The binder covers a mostly polar, positively charged surface of bacterial stage III sporulation protein D. This surface includes a small hydrophobic patch near the N-terminus and a short loop leading into a helix that displays serine, threonine and lysine, with arginines nearby.

Target sequence: MHDYIKERTIKIGKYIVETKKTVRVIAKEFGVSKSTVHKDLTERLPEINPDLANEVKEILDYHKSIRHLRGGEATKLKYKKDEILEGEPVQQS

The binder is a 74-residue minibinder that meets this surface mainly through its first helix and the following loop.

Starting sequence: NNQETREMAELIIALLEDLVHFTIDNILDAMGIDYEPGEDGTEGPNAPIKRAAKRLKRRLTARVKRFVRAAAAQ

All structures and outcomes here are computed rather than measured, so read every effect on binding as a prediction. Substitutions are always in the binder, and each variant is built on and compared with the baseline, the best design so far.

## Met8 to Leu

Problem: Does the Met8 to Leu variant retain less affinity than the baseline?

Solution: No, it is predicted to retain about the same. Neither side chain makes lasting contact with the target from this first-helix position, which probably explains the indifference. Met8 stays.

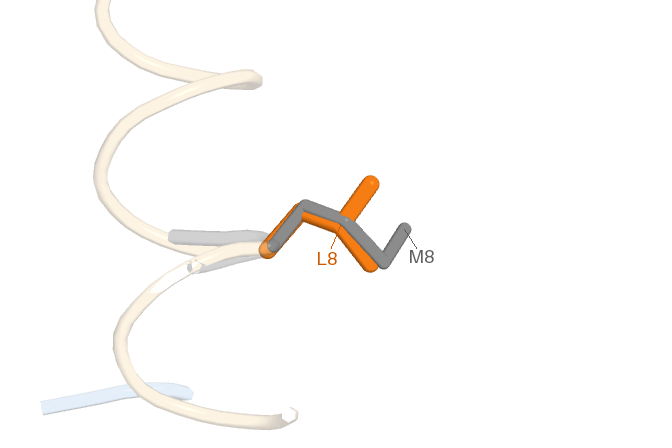
Met8 to Leu is shown with the old side chain gray and the new one orange; target residues, otherwise blue, are too distant to appear. Throughout, dashed lines are the polar contacts of just the one model drawn; the description keeps to bonds found in a majority of the models.

## Glu7 to Gln, Leu11 to Glu

Problem: For binding, is Glu7 to Gln with Leu11 to Glu an upgrade or a downgrade?

Solution: A predicted downgrade. In the baseline, Leu11 rests against the target's His2, Tyr4 and Ile5, while Glu7 only grazes that histidine. The variant cannot be placed reliably. A charge on the hydrophobic patch is a plausible cause, though the pair leaves that unproven. Neither substitution is kept.

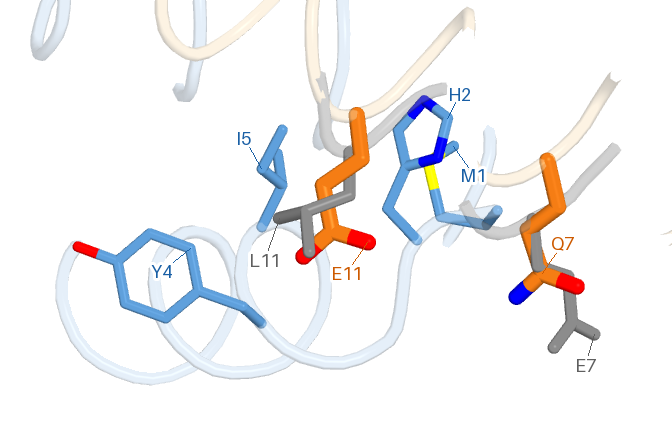
Leu11 to Glu and Glu7 to Gln appear with the target's Met1, His2, Tyr4 and Ile5.

## Asp18 to Arg, Pro37 to Lys

Problem: Would you say Asp18 to Arg with Pro37 to Lys makes a better or a worse binder?

Solution: A far worse binder, by prediction. Asp18, on the first helix, forms a salt bridge with the target's Arg8 and a hydrogen bond to its Thr36. Pro37, in the loop, nestles against the target's Lys34, Ser35 and His38. The variant finds no dependable binding position, perhaps because this basic surface repels added positive charge. The baseline stands.

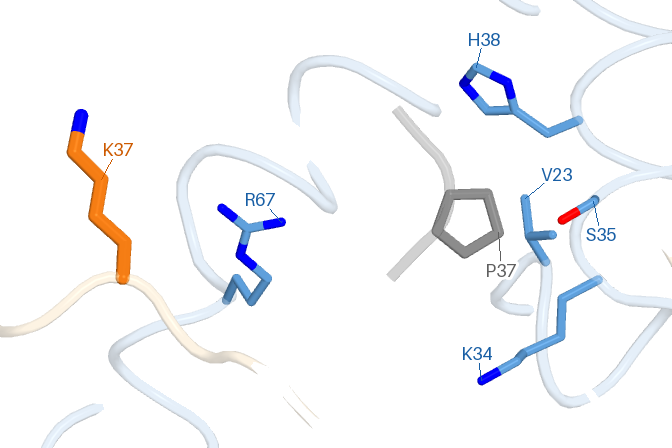
Pro37 to Lys is overlaid on the baseline pose near the target's Lys34, Ser35 and His38.

## Asp18 to Tyr, Tyr35 to Asp

Problem: Does Asp18 to Tyr with Tyr35 to Asp leave less affinity than the baseline has?

Solution: Yes, far less is predicted, and the bound arrangement becomes uncertain. Tyrosine at 18 is bulky and cannot form a salt bridge with the target's Arg8. The binder's Tyr35 makes a backbone hydrogen bond to the target's Lys34, so replacing it might unsettle the loop. Either could be responsible, and both are dropped.

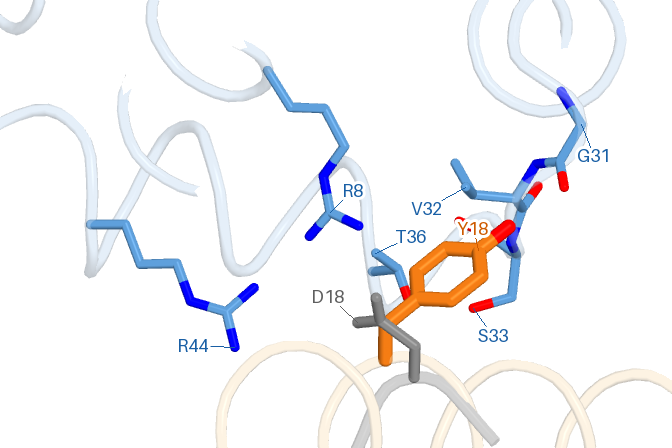
Asp18 to Tyr is overlaid on the baseline pose near the target's Arg8, Ser33 and Thr36.

## His21 to Tyr, Gly38 to Asp

Problem: Is His21 to Tyr with Gly38 to Asp an upgrade or a downgrade for binding?

Solution: A large predicted upgrade. On the first helix, Tyr21 keeps histidine's contact with the target's Ser35 and also reaches its Lys39. In the loop, Gly38 only brushes the target's His38 and Lys64, whereas Asp38 makes a backbone hydrogen bond to that lysine and a salt bridge with the target's Arg67.

The binder's Asp25 also settles against the target's Ser33, and the binder's Asp40 pairs with the target's Lys64. A larger ring and an added acid both seem suited to this surface, but their contributions cannot be separated. Both enter the baseline.

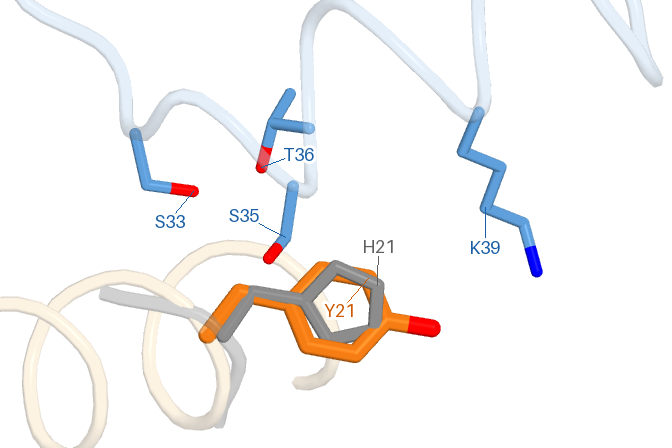
His21 to Tyr appears with the target's Ser33, Ser35, Thr36 and Lys39.

## Met8 to Glu

Problem: Can you judge whether Met8 to Glu gives a better or a worse binder?

Solution: Neither; predicted binding stays comparable. Methionine has no lasting partner and glutamate merely skims the target's His2, so this position appears peripheral. Met8 remains.

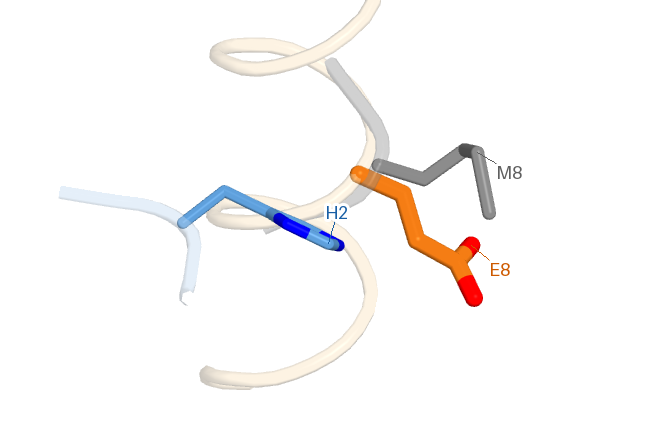
Met8 to Glu appears beside the target's His2.

## Asp18 to Gln, Phe22 to Ser

Problem: Does the variant with Asp18 to Gln and Phe22 to Ser hold the target less tightly?

Solution: Yes, its predicted hold is weaker. Gln18 offers the target's Arg8 a hydrogen bond in place of a salt bridge and loses the target's Thr36. Phe22, a helical turn along, leans on the target's Ser33, which the smaller serine hardly reaches. The binder's Glu17 gains packing against the target's Lys39, but the binder's Asp40 loses its salt bridge. Lost charge and lost bulk may both matter, and the baseline is unchanged.

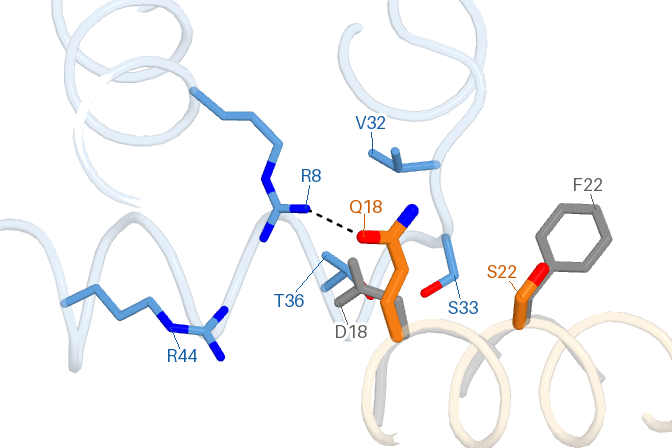
Asp18 to Gln and Phe22 to Ser appear with the target's Arg8, Val32, Ser33 and Thr36.

## Asp18 to Arg

Problem: For binding, is Asp18 to Arg alone an upgrade or a downgrade?

Solution: A large predicted downgrade. Arginine touches the target's Val32, but gives up the hydrogen bond to its Thr36 and puts a positive charge beside its Arg8. Attraction has probably become repulsion. Asp18 stays.

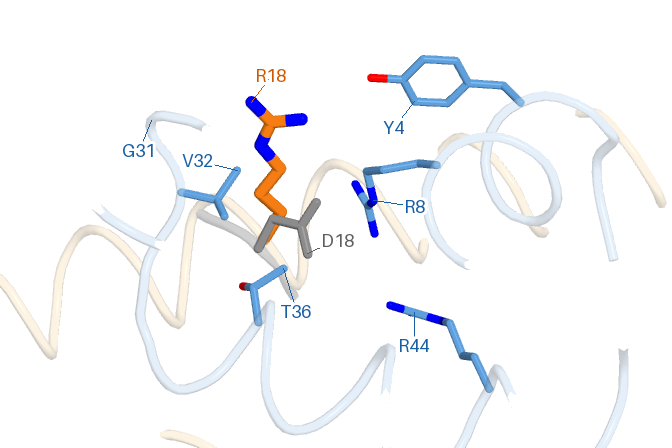
Asp18 to Arg appears with the target's Arg8, Val32, Thr36 and Arg44.

## Asp25 to Glu

Problem: Would you expect Asp25 to Glu to make a better or a worse binder?

Solution: A better binder, as modelled. Asp25, on the first helix, already touches the target's Ser33 and hydrogen-bonds to the side chain and backbone of its Ser35. Glutamate keeps these contacts, and also lies against the target's Lys34 and bonds to its backbone. The extra methylene probably helps the carboxylate reach the start of that target helix, where exposed backbone NH groups welcome an acid.

Meanwhile the binder's Asp18 trades its salt bridge for contact with the target's Val32 and hydrogen bonds to the neighbouring Ser33, and the binder's Glu17 loses its bridge to the target's Arg44. Glu25 joins the baseline.

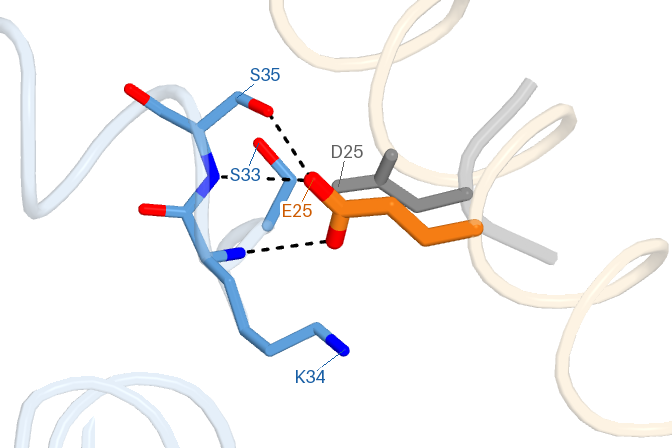
Asp25 to Glu appears with the target's Ser33, Lys34 and Ser35.

## Glu25 to Asp, Tyr35 to Lys

Problem: Does the variant with Glu25 to Asp and Tyr35 to Lys retain less affinity?

Solution: Yes, far less in the prediction. Asp25 now only grazes the target's Ser33 and Lys34, and Lys35 loses tyrosine's backbone hydrogen bonds to the target's Arg24 and Lys34. The binder shifts, and its Asp34, Glu36 and Pro37 all lose contacts. Since aspartate at 25 engages the target in an earlier baseline, the loop substitution probably adds to the damage. Neither is kept.

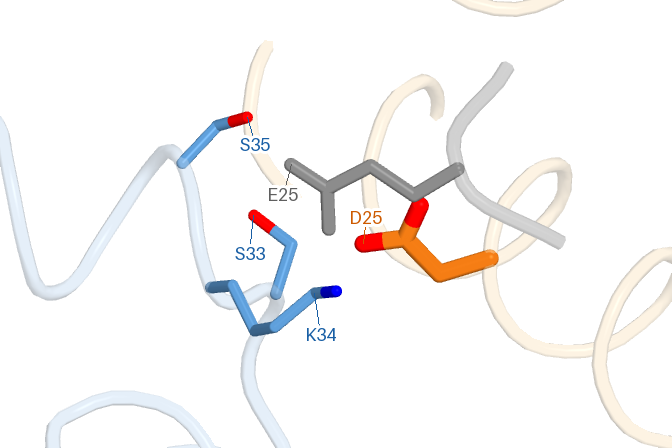
Glu25 to Asp appears with the target's Ser33, Lys34 and Ser35.

## Phe22 to Gln, Lys57 to Thr

Problem: Is Phe22 to Gln with Lys57 to Thr an upgrade or a downgrade?

Solution: Neither; a sideways move in predicted binding. Gln22 stays against the target's Ser33 and adds a hydrogen bond to its backbone. On the second helix, Thr57 loses lysine's hydrogen bond to the target's Ser35. The binder's Glu17 and Tyr21 regain contacts, while its Asp18 returns to the target's Arg8 at the expense of the target's Val32 and Ser33. Gains and losses may cancel, and the baseline stands.

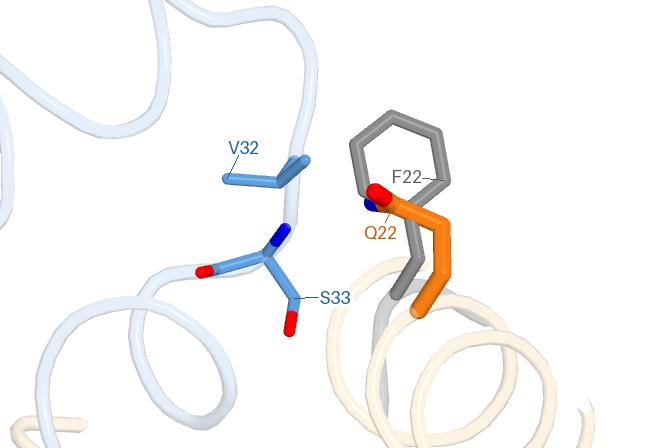
Phe22 to Gln appears with the target's Val32 and Ser33.

## Asp18 to Ser

Problem: Could you assess whether Asp18 to Ser makes a better or a worse binder?

Solution: A far worse binder is predicted. Serine preserves the hydrogen bond to the target's Thr36, but loses aspartate's packing and its bonds to the target's Ser33. A short, neutral hydroxyl apparently cannot do the carboxylate's work. Asp18 is retained.

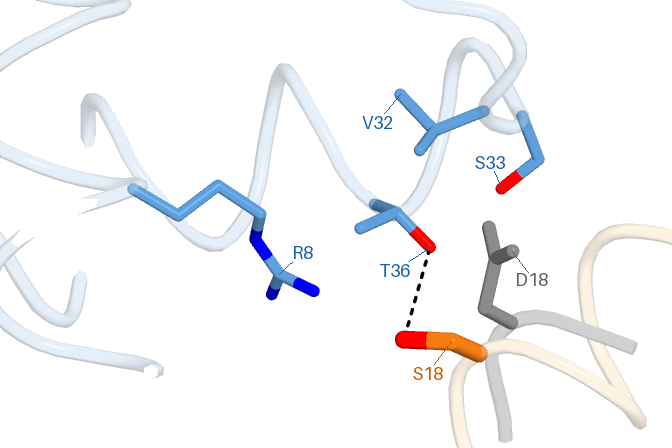
Asp18 to Ser appears with the target's Arg8, Val32, Ser33 and Thr36.

## Ala14 to Gln

Problem: Does the Ala14 to Gln variant keep less affinity than the baseline?

Solution: Yes, its computed affinity is far lower. Both side chains sit against the target's Ile5. A helical turn away, the binder's Asp18 leaves the target's Val32 and Ser33 for its Arg8, but that switch also occurs in a variant that fares comparably to its baseline. Crowding is possible, yet the contacts do not explain the drop. Ala14 stays.

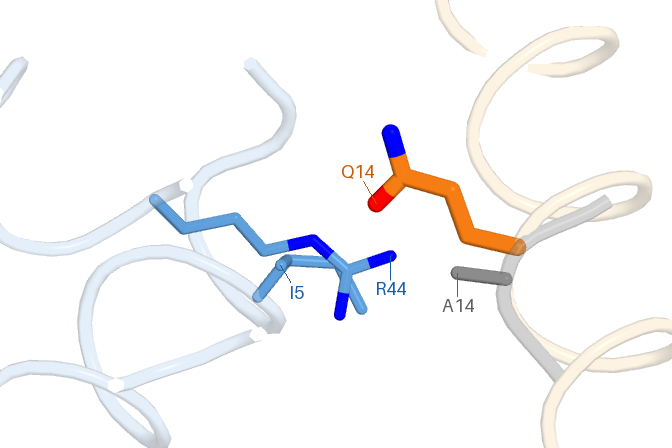
Ala14 to Gln appears with the target's Ile5 and Arg44.

## Pro37 to Ile

Problem: For binding, is Pro37 to Ile an upgrade or a downgrade?

Solution: A large predicted downgrade. Isoleucine touches the target's Lys34, Ser35 and His38 just as proline does, but the binder's adjacent Asp38 loses its backbone hydrogen bond to the target's Lys64. Proline's ring restricts the backbone and may hold this loop in shape. Pro37 remains.

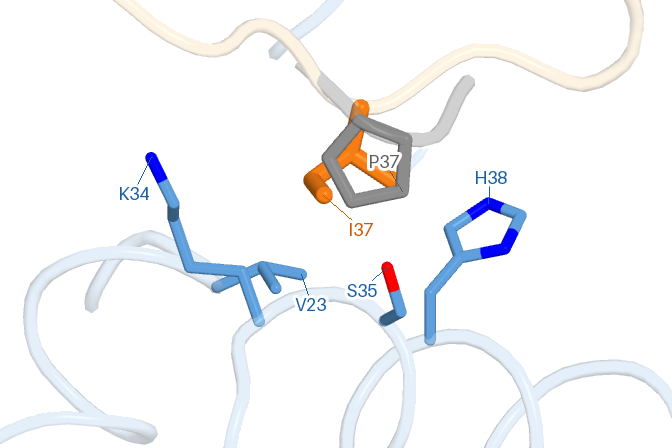
Pro37 to Ile appears with the target's Val23, Lys34, Ser35 and His38.

## Asp18 to Leu

Problem: Do you think Asp18 to Leu gives a better or a worse binder?

Solution: A far worse one, by prediction, with no trustworthy placement on the target. Leucine branches like aspartate but has no charge and cannot reproduce its hydrogen bonds to the target's Ser33 and Thr36. Shape alone seems insufficient, and the baseline keeps Asp18.

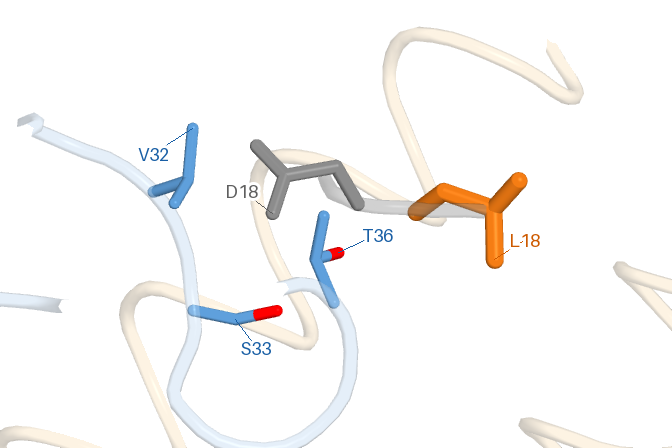
Asp18 to Leu is overlaid on the baseline pose near the target's Val32, Ser33 and Thr36.

## Glu25 to Thr, Pro37 to Thr

Problem: Does Glu25 to Thr with Pro37 to Thr leave the binder with less affinity?

Solution: Yes, far less is expected. The original residues together engage the target's Ser33, Lys34, Ser35 and His38, whereas neither threonine keeps a stable contact. The binder shifts, gaining contacts at the target's N-terminus while its own Ala14, Glu17 and Asp18 lose some. Removing both supports probably loosens its grip on the target helix. Neither substitution is adopted.

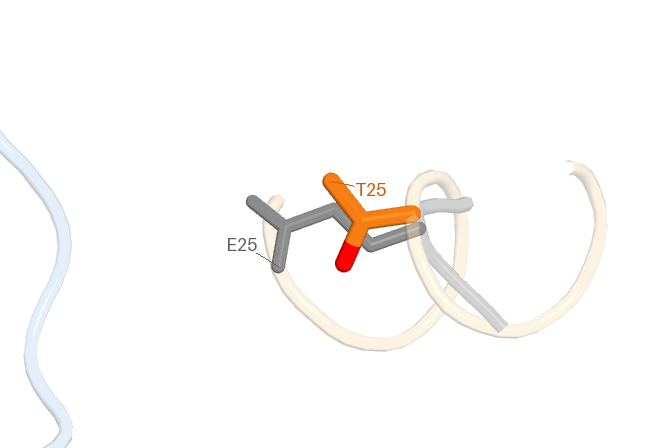
Glu25 to Thr is shown with the baseline overlaid on the new pose and no target residue near enough to draw.

## Phe22 to Met, Lys57 to Met

Problem: Is Phe22 to Met with Lys57 to Met an upgrade or a downgrade for binding?

Solution: A predicted upgrade. Met22 keeps phenylalanine's contact with the target's Ser33 and extends to its Val32. Met57 gives up lysine's hydrogen bond and only brushes the target's Ser35. Elsewhere, the binder's Glu10 settles against the target's Met1 and bonds to the backbone there and at the adjacent His2. A flexible hydrophobic chain at 22 may fit better, and shedding a positive charge may help, but neither effect is isolated. Both are carried forward.

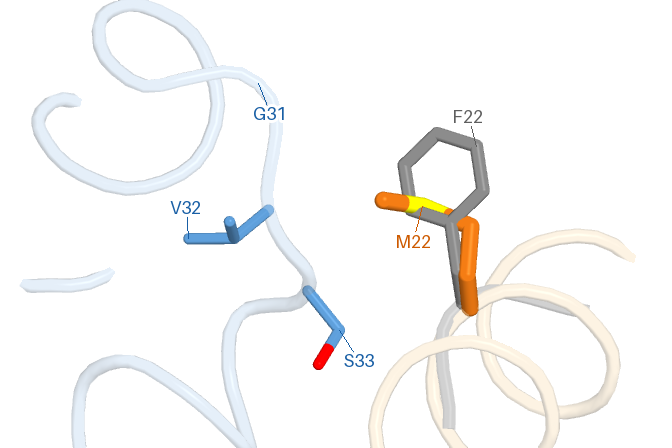
Phe22 to Met appears with the target's Gly31, Val32 and Ser33.

## What the target wants

The best design overall combines His21 to Tyr, Phe22 to Met, Asp25 to Glu, Gly38 to Asp and Lys57 to Met. It is predicted to bind far better than the start, with a confidently modelled interface.

Final sequence: NNQETREMAELIIALLEDLVYMTIENILDAMGIDYEPDEDGTEGPNAPIKRAAKRLMRRLTARVKRFVRAAAAQ

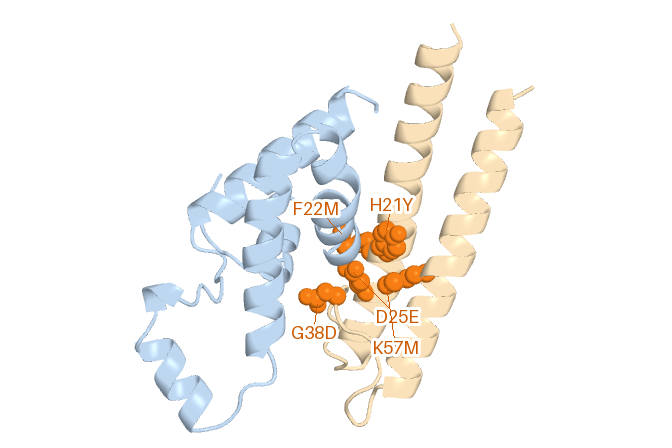
The final complex shows the target in pale blue and the binder in pale orange, with side chains that differ from the start as orange spheres.

The predictions favor well-placed acids facing the target's stretch from Val32 to Thr36: aspartate at binder position 18, where every variant with a replacement fares worse, and the longer glutamate at 25. At the target's hydrophobic patch they favor keeping the binder's Leu11 and small Ala14. Nearby, the binder's Glu17, never varied, pairs with the target's Lys39 and Arg44.

In the binder's loop they favor proline at 37 and probably tyrosine at 35. The binder's Tyr21 with Asp38, and its Met22 with Met57, are supported as pairs, while its position 8 tolerates both substitutions tried. They disfavor positive charge facing the target's Arg8, neutral stand-ins for the binder's Asp18, a long polar side chain at 14, loss of the loop proline and, tentatively, charge against the hydrophobic patch.